# Side-chain edits in a nanobody against a DUF3293 protein

A cysteine in a loop, just after a proline and two glycines, marked the site studied here on a DUF3293 domain-containing protein from Alcaligenaceae. The binder was a 115-residue nanobody. All structures and outcomes were predicted computationally, and none was tested by experiment.

Target sequence: MPNTSNSVCIRQAFDAARYVIEAPGADIVLHIGQASTAARALLIALEANCAALITAYNPGGCVVDHAINQAAQRALQRDTEALGLTSMQGYNSAEDGSPPIEPTVVLFRPSQAEADALAQRYGQLAYVLLGQEGMPVLRWL

Starting nanobody: EVQLVESGGGLVQAGESLRLSCAASGSTDGIVFSGWYRQPPGKQREGVAAINSYDVILYAESVKGRFAISKANAKNTVYLQMNSLRPEDTAVYYCKVIKRVRSYWGQGTQVTVSS

Predicted complex (target, then binder):
């Protein structure tokens, strides 16, 4: 996300971003507020009623050095493995697919408390909740 | 507004240690990330170490094992202990904090490591 001094600009950027699940066979591209038949099919295949897409990159919505971001993402990955839930990898990008690229963990069937705690632990402003119908929405913290 | 003041820089010989301090003042509630960056002569600024409000500690690989970040919440201060210093650690060291949607930088403190 570009450096901004205004929370409205950050919300607009989060709403406009591309959120990608790296699923077997093909990437699934999500857009906030638009139901995805591919995402719904994935959830059905995994017998999941929801998913959360969470990153550790760029806490507070502020650009952070790549090496520090990578270390944070590895720590997040270890934390999510400890939960024992099904997961996949993903990433987000700017609306046009350009950098910055932020890796995500796609966590299936987390409780809201689990997903909130992970995102908060890594200083995130929001994460993506993917509901049963394949509709991604932002959960602001 | 958050104001950051770095201190503890100076000239040392290779192999020696220094401890940098970053004192935060002003509206310090809600800091989610505190970190140290450095700018070597003629190079771009690079991240060194970070600590967040949940005490997750992160290091760049080049300093892992030699540098240690810590904080004293009661003093709103973040420290960087730099051990086994090398000439390539010579840089201006900057403190950075992030509150939601905003980042703040200190003025920097010079660290010079002679051989």
């Amino acid at each position: 996300m570009p450096n901004t001094s205004n929370s409205v600009c950050i919300r607009q950027a989060f709403d406009a971003a591309r959120y990608v699940i790296e699923a077997p066979g093909a990437d699934i591209v999500l857009h906030i507020g638009q139901a995805s038949t591919a995402a719904r099919a994935l959830l059905i295949a995994l017998e999941a009623n929801c998913a959360a897409l969470i990153t550790a990159y760029n806490p507070g919505g502020c650009v952070v050095d790549h090496a520090i971001n990578q270390a944070a993402q590895r720590a997040l990955q270890r934390d999510t493995e400890a939960l024992g839930l099904t997961s996949m990898q993903g990433y987000n990008s700017a609306e046009d697919g350009s950098p910055p690229i932020e890796p995500t963990v796609v966590l299936f069937r987390p409780s809201q408390a689990e997903a909130d705690a992970l995102a908060q632990r890594y200083g995130q402003l929001a994460y993506v909740l993917l509901g049963q119908e394949g509709m991604p929405v932002l959960r602001w913290l | 507004e958050v104001q950051l003041v770095e201190s503890g820089g100076g000239l040392v010989q290779a192999g020696e240690s220094l401890r940098l301090s970053c004192a935060a003042s002003g509206s310090t509630d809600g800091i989610v990330f505190s970190g140290w960056y450095r700018q070597p002569p003629g190079k771009q600024r690079e991240g060194v170490a970070a600590i967040n409000s949940y005490d997750v500690i992160l290091y760049a690989e080049s300093v892992k094992g030699r540098f240690a970040i810590s904080k004293a919440n009661a003093k709103n201060t973040v420290y960087l202990q730099m051990n086994s210093l090398r000439p390539e650690d010579t840089a201006v060291y900057y403190c950075k904090v992030i509150k939601r949607v905003r980042s703040y930088w200190g003025q920097g403190t010079q660290v010079t490591v002679s051989s």

Residues are numbered sequentially along each chain, not by an antibody scheme. Each round edited the working design, the best nanobody up to that point, and was compared with it.

## Round 1: Phe33Trp

Phe33, in CDR1, rested against target Pro59, Val64 and Ile68. With tryptophan there, the nanobody was predicted to bind worse. No reliable pose emerged, perhaps because the larger ring did not fit this nonpolar patch.

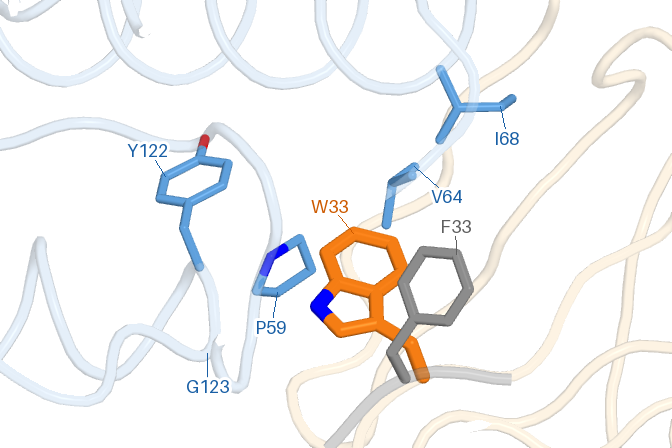
Phe33Trp beside target Pro59, Val64 and Ile68, with the old side chain gray, the new one orange and target residues blue. Throughout, dashed lines are the polar contacts of just the one model drawn; the text goes by what most predictions agree on, which may be fewer bonds.

## Round 2: Lys99Leu

Lys99, in CDR3, had no consistent contact with the target. Leucine brought a predicted loss and left the binding position uncertain, which direct contacts did not explain.

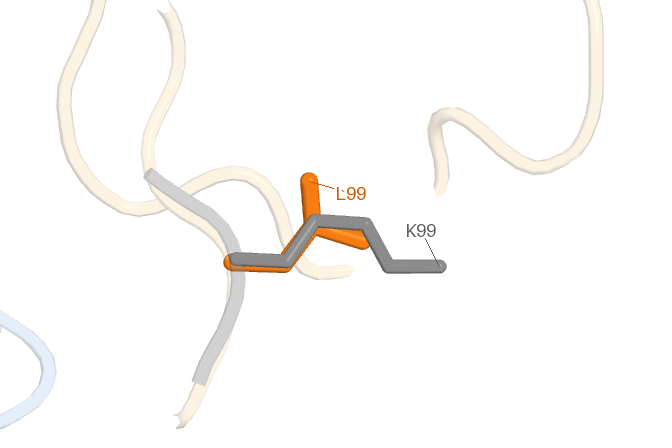
Lys99Leu, with no target residue near enough to draw.

## Round 3: Tyr54Ser

The ring of Tyr54, in CDR2, lay against Gln120 and Arg121 on a target helix. The serine variant was inferior by the score and could not be placed reliably. Serine keeps a hydroxyl but lacks the flat face that probably covered these long side chains.

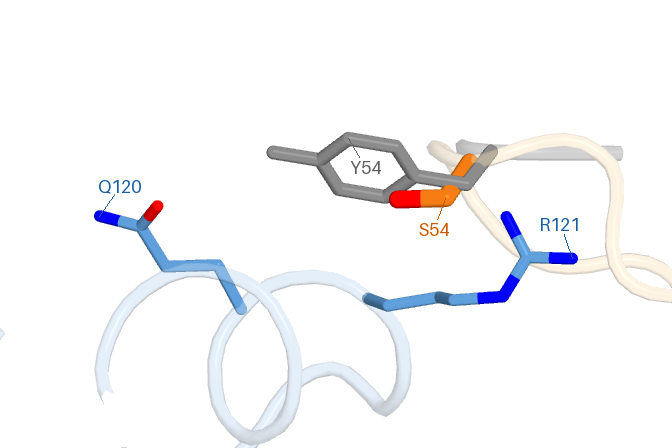
Tyr54Ser near target Gln120 and Arg121.

## Round 4: Ile98Gly

Ile98, in CDR3, contacted Pro59 and Cys62 of the target loop. Predicted binding was worse with glycine, and the pose was uncertain. Removing the side chain likely cost nonpolar contact and loosened CDR3.

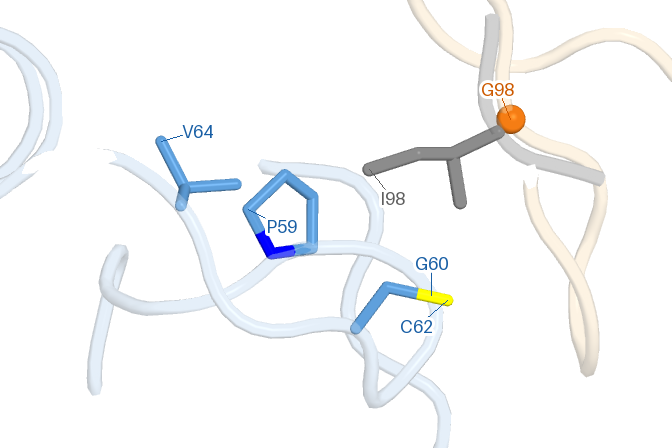
Ile98Gly overlaid on the earlier pose, near target Pro59 and Cys62.

## Round 5: Arg102Asn

Arg102, in CDR3, only grazed target Cys62. Asparagine left the score essentially unchanged, and arginine was retained. The new side chain brushed target Asn6 and Cys62, suggesting a peripheral position where the charge mattered little.

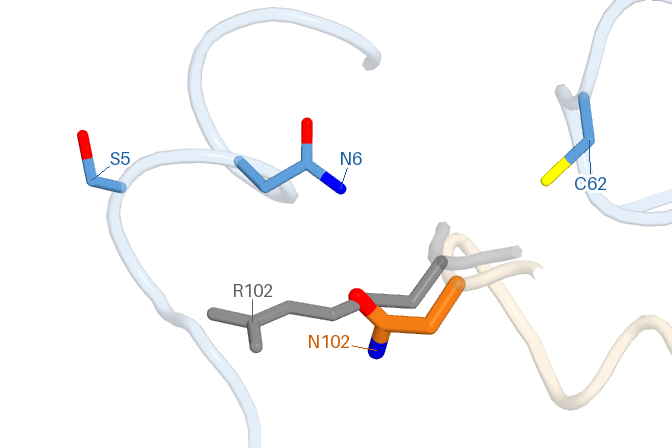
Arg102Asn near target Ser5, Asn6 and Cys62.

## Round 6: Val101His

Val101, in CDR3, touched target Ile10 and formed a backbone-to-backbone hydrogen bond with target Gly60. The result with histidine was a predicted loss. No dependable pose was found, and a rigid, polar ring may have been a poor neighbor for Ile10.

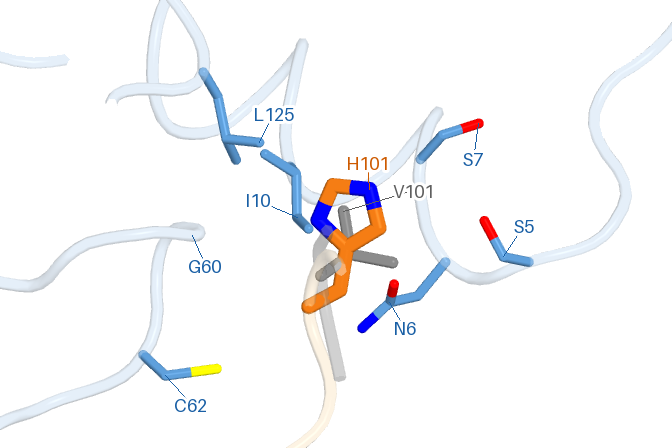
Val101His near target Asn6, Ile10 and Gly60.

## Round 7: Arg100Asp

Arg100, in CDR3, lay against target Leu125 and hydrogen-bonded to the backbone of target Leu141. The aspartate variant was predicted to bind worse and had no settled pose. A short acidic side chain could probably neither cover the leucine nor donate that bond.

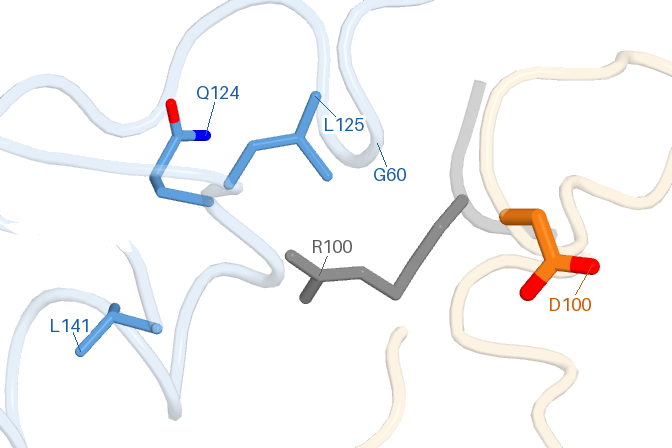
Arg100Asp overlaid on the earlier pose, near target Leu125 and Leu141.

## Round 8: Tyr54Arg+Lys96Arg

Tyr54 covered target Gln120 and Arg121, while Lys96, in CDR3, hydrogen-bonded to the backbone of target Val63. The double variant was inferior by the score, with no reliable placement. Repulsion between the new Arg54 and target Arg121 was plausible, but the effects of the two edits could not be separated.

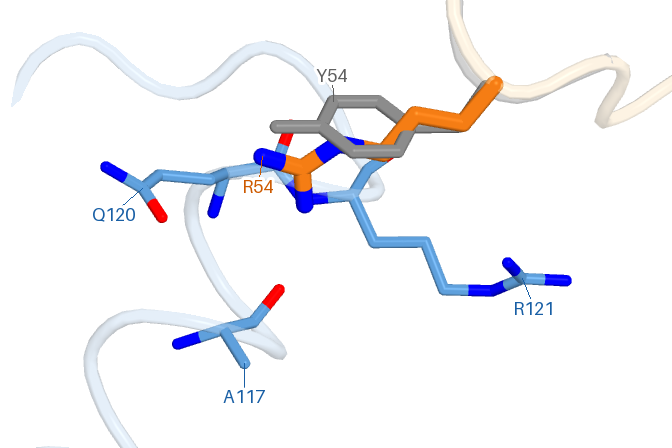
Tyr54Arg overlaid on the earlier pose, near target Gln120 and Arg121.

## Round 9: Ile98Trp

Tryptophan replaced the isoleucine that contacted target Pro59 and Cys62. A predicted loss followed, and the pose was uncertain. Together with the glycine result, this suggested that the space suited a medium-sized side chain.

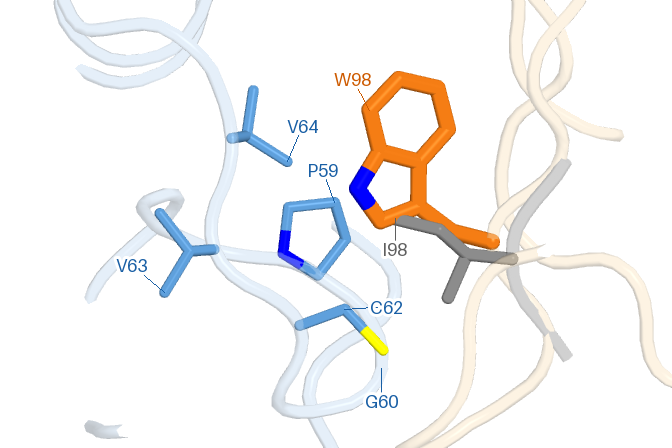
Ile98Trp overlaid on the earlier pose, near target Pro59, Cys62 and Val64.

## Round 10: Leu58Met

Leu58, in CDR2, sat against Ile68, Ala71 and Ala72 on a target helix. The methionine variant was far superior by the score and became the working design. Met58 touched the same three residues, so new partners did not account for the gain. Its flexible, unbranched chain may have fitted the helix better in this pose.

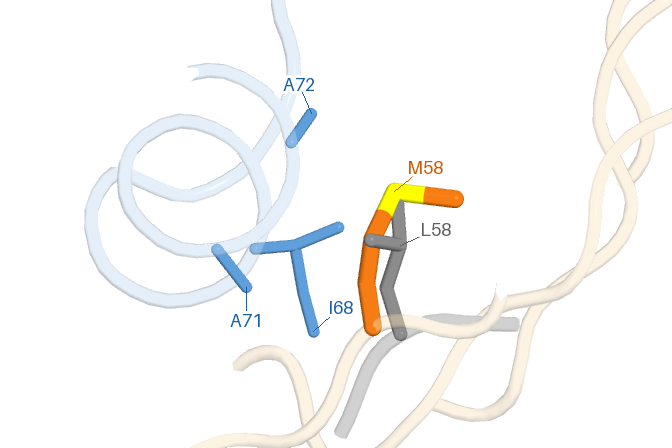
Leu58Met beside target Ile68, Ala71 and Ala72.

## Round 11: Ser103Asn

Ser103, in CDR3, made only faint contact with target Cys62. With asparagine, the design was predicted to bind worse. Asn103 pressed more fully against Cys62, but a polar amide may have gained little from that largely nonpolar side chain.

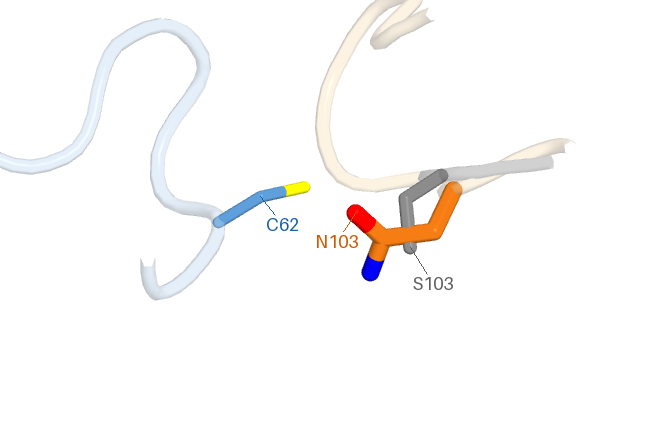
Ser103Asn beside target Cys62.

## Round 12: Lys99Thr

In the working design, Lys99 just brushed target Cys62. Threonine gave a predicted loss. It grazed target Gly60 and Cys62, a change too small to explain the outcome.

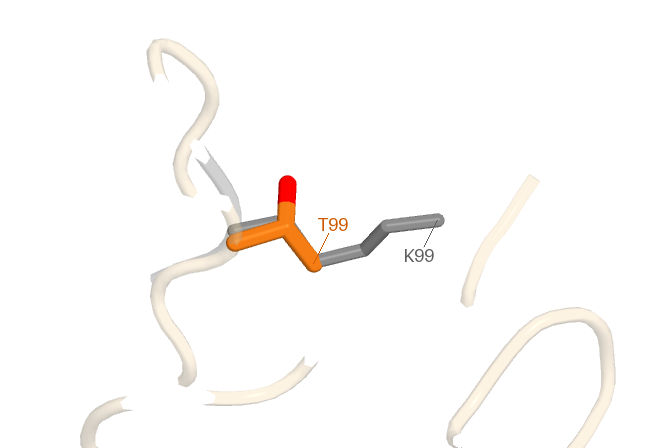
Lys99Thr, with no target residue within drawing range.

## Round 13: Phe33Val

Phe33 still contacted target Pro59, Val64 and Ile68. Valine was far inferior by the score and yielded no trustworthy pose. Since a larger and a smaller side chain had both lost, the patch appeared to suit the size and shape of phenylalanine.

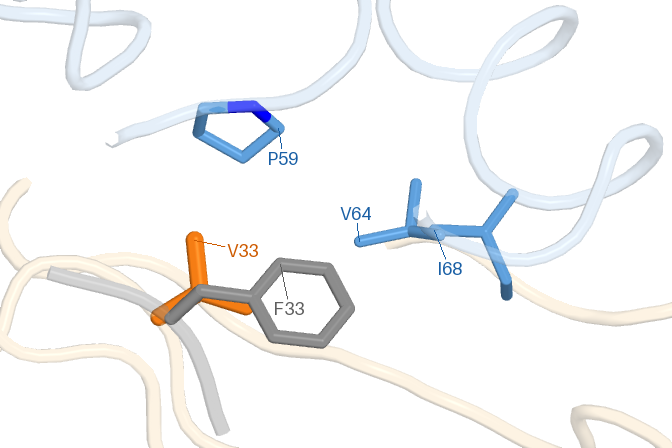
Phe33Val beside target Pro59, Val64 and Ile68.

## Round 14: Ile57Gln+Val101Met

Ile57, in CDR2, had no lasting target contact, while Val101 touched target Ile10 and bonded to the Gly60 backbone. The pair produced a predicted gain, and both edits were carried forward.

Gln57 likewise made no lasting contact. Met101 kept both interactions and also reached target Asn6 and Leu125. Unlike histidine, methionine is flexible and nonpolar, which may have suited this surface, although neither edit was tested alone.

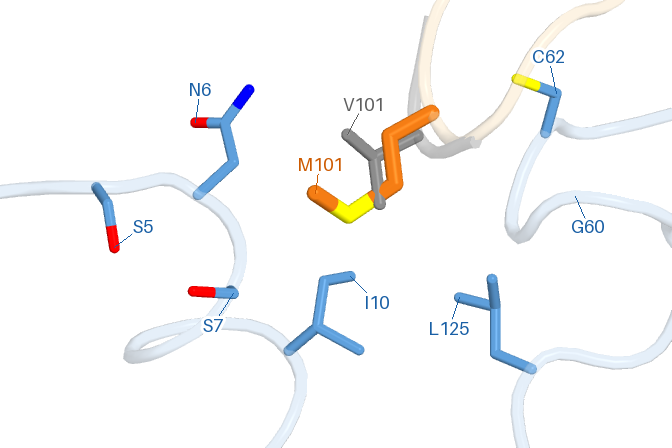
Val101Met near target Asn6, Ile10, Gly60 and Leu125.

## Round 15: Lys99His

Lys99 now lightly touched target Gly60 and Cys62. The histidine variant was predicted to bind far worse. His99 made no consistent contact, Arg100 lost target Leu125, and Met101 lost its backbone bond to Gly60. With leucine and threonine also unfavorable, lysine may have helped hold CDR3 in the shape its neighbors needed.

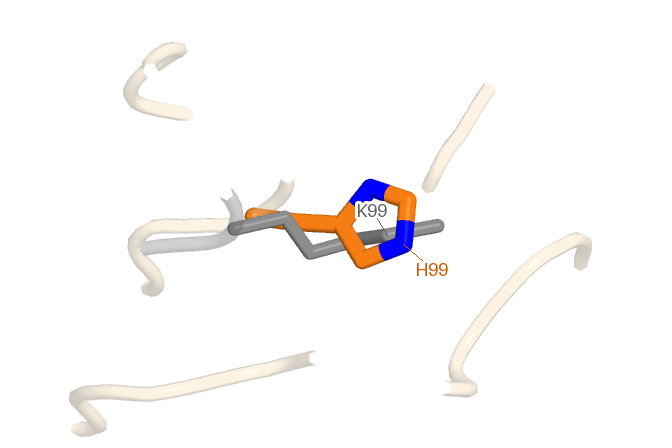
Lys99His, with no target residue close enough to be shown.

## Round 16: Lys96Trp

Lys96 supplied a hydrogen bond to the backbone of target Val63. Tryptophan was superior by the score and entered the working design.

Trp96 gave up that bond and lay against target Val64, and the surrounding contacts shifted. Binder Phe33 lost Val64 and Ile68, Met58 lost Ile68, and binder Ala50 gained Ile68. Covering a nonpolar valine with a large ring may have been worth more than the lysine's bond.

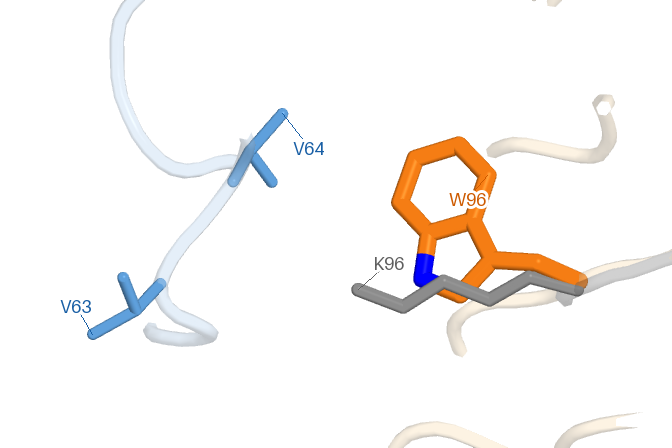
Lys96Trp beside target Val63 and Val64.

## Round 17: Met58Leu

Met58 by now touched only Ala71 and Ala72 on the target helix. Restoring leucine gave a predicted gain, and the edit was kept.

Leu58 contacted the same two alanines. Elsewhere, binder Val32 picked up target Gly123 and Met101 made contact with target Asn6, while Ala50 lost Ile68. The reversal from round 10 suggested that the preference here depended on the intervening edits, perhaps because they changed how the nanobody sat against the helix.

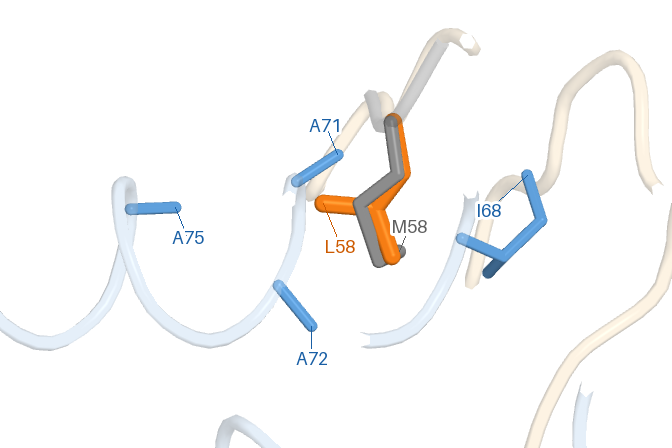
Met58Leu near target Ile68, Ala71, Ala72 and Ala75.

## The final design

The best design overall carried Ile57Gln+Lys96Trp+Val101Met. It was far superior to the start by the score, and its interface was predicted with confidence.

Final nanobody: EVQLVESGGGLVQAGESLRLSCAASGSTDGIVFSGWYRQPPGKQREGVAAINSYDVQLYAESVKGRFAISKANAKNTVYLQMNSLRPEDTAVYYCWVIKRMRSYWGQGTQVTVSS

Unedited framework residues also took part. Binder Tyr37 and Gly47 hydrogen-bonded to target Asp65, and binder Glu61 formed a salt bridge with target Arg74.

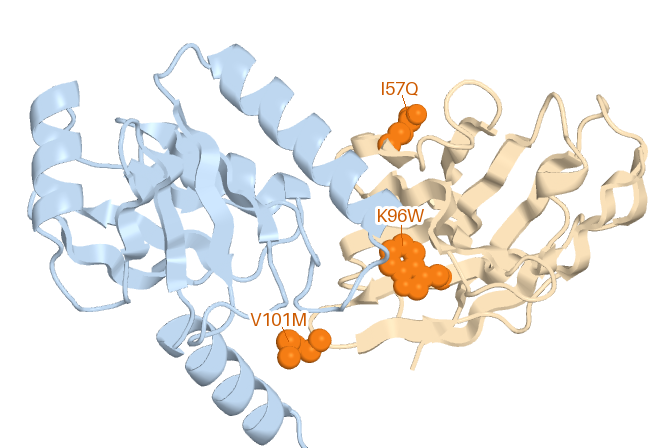
The final complex, with the target pale blue, the binder pale orange and side chains that differ from the start as orange spheres.

## What the target wants from a binder

The predictions favored nonpolar coverage of the target loop from Pro59 to Val64, using phenylalanine at binder position 33, isoleucine at 98 and tryptophan at 96. They also favored Arg100, reaching target Leu125 and the Leu141 backbone. Methionine at 101, tested only alongside Gln57, covered target Ile10 while preserving the backbone bond to Gly60.

On the target helices, the preferred partners were tyrosine at 54 for Gln120 and Arg121, and a medium-sized nonpolar residue at 58 for Ala71 and Ala72. The choice between leucine and methionine there depended on the rest of the design.

The predictions disfavored resizing Phe33 or Ile98, and placing serine at 54, aspartate at 100, histidine at 101 or asparagine at 103. Position 102 tolerated asparagine, whereas every tested replacement of Lys99 was a predicted loss, so a residue with little target contact was not necessarily free to change.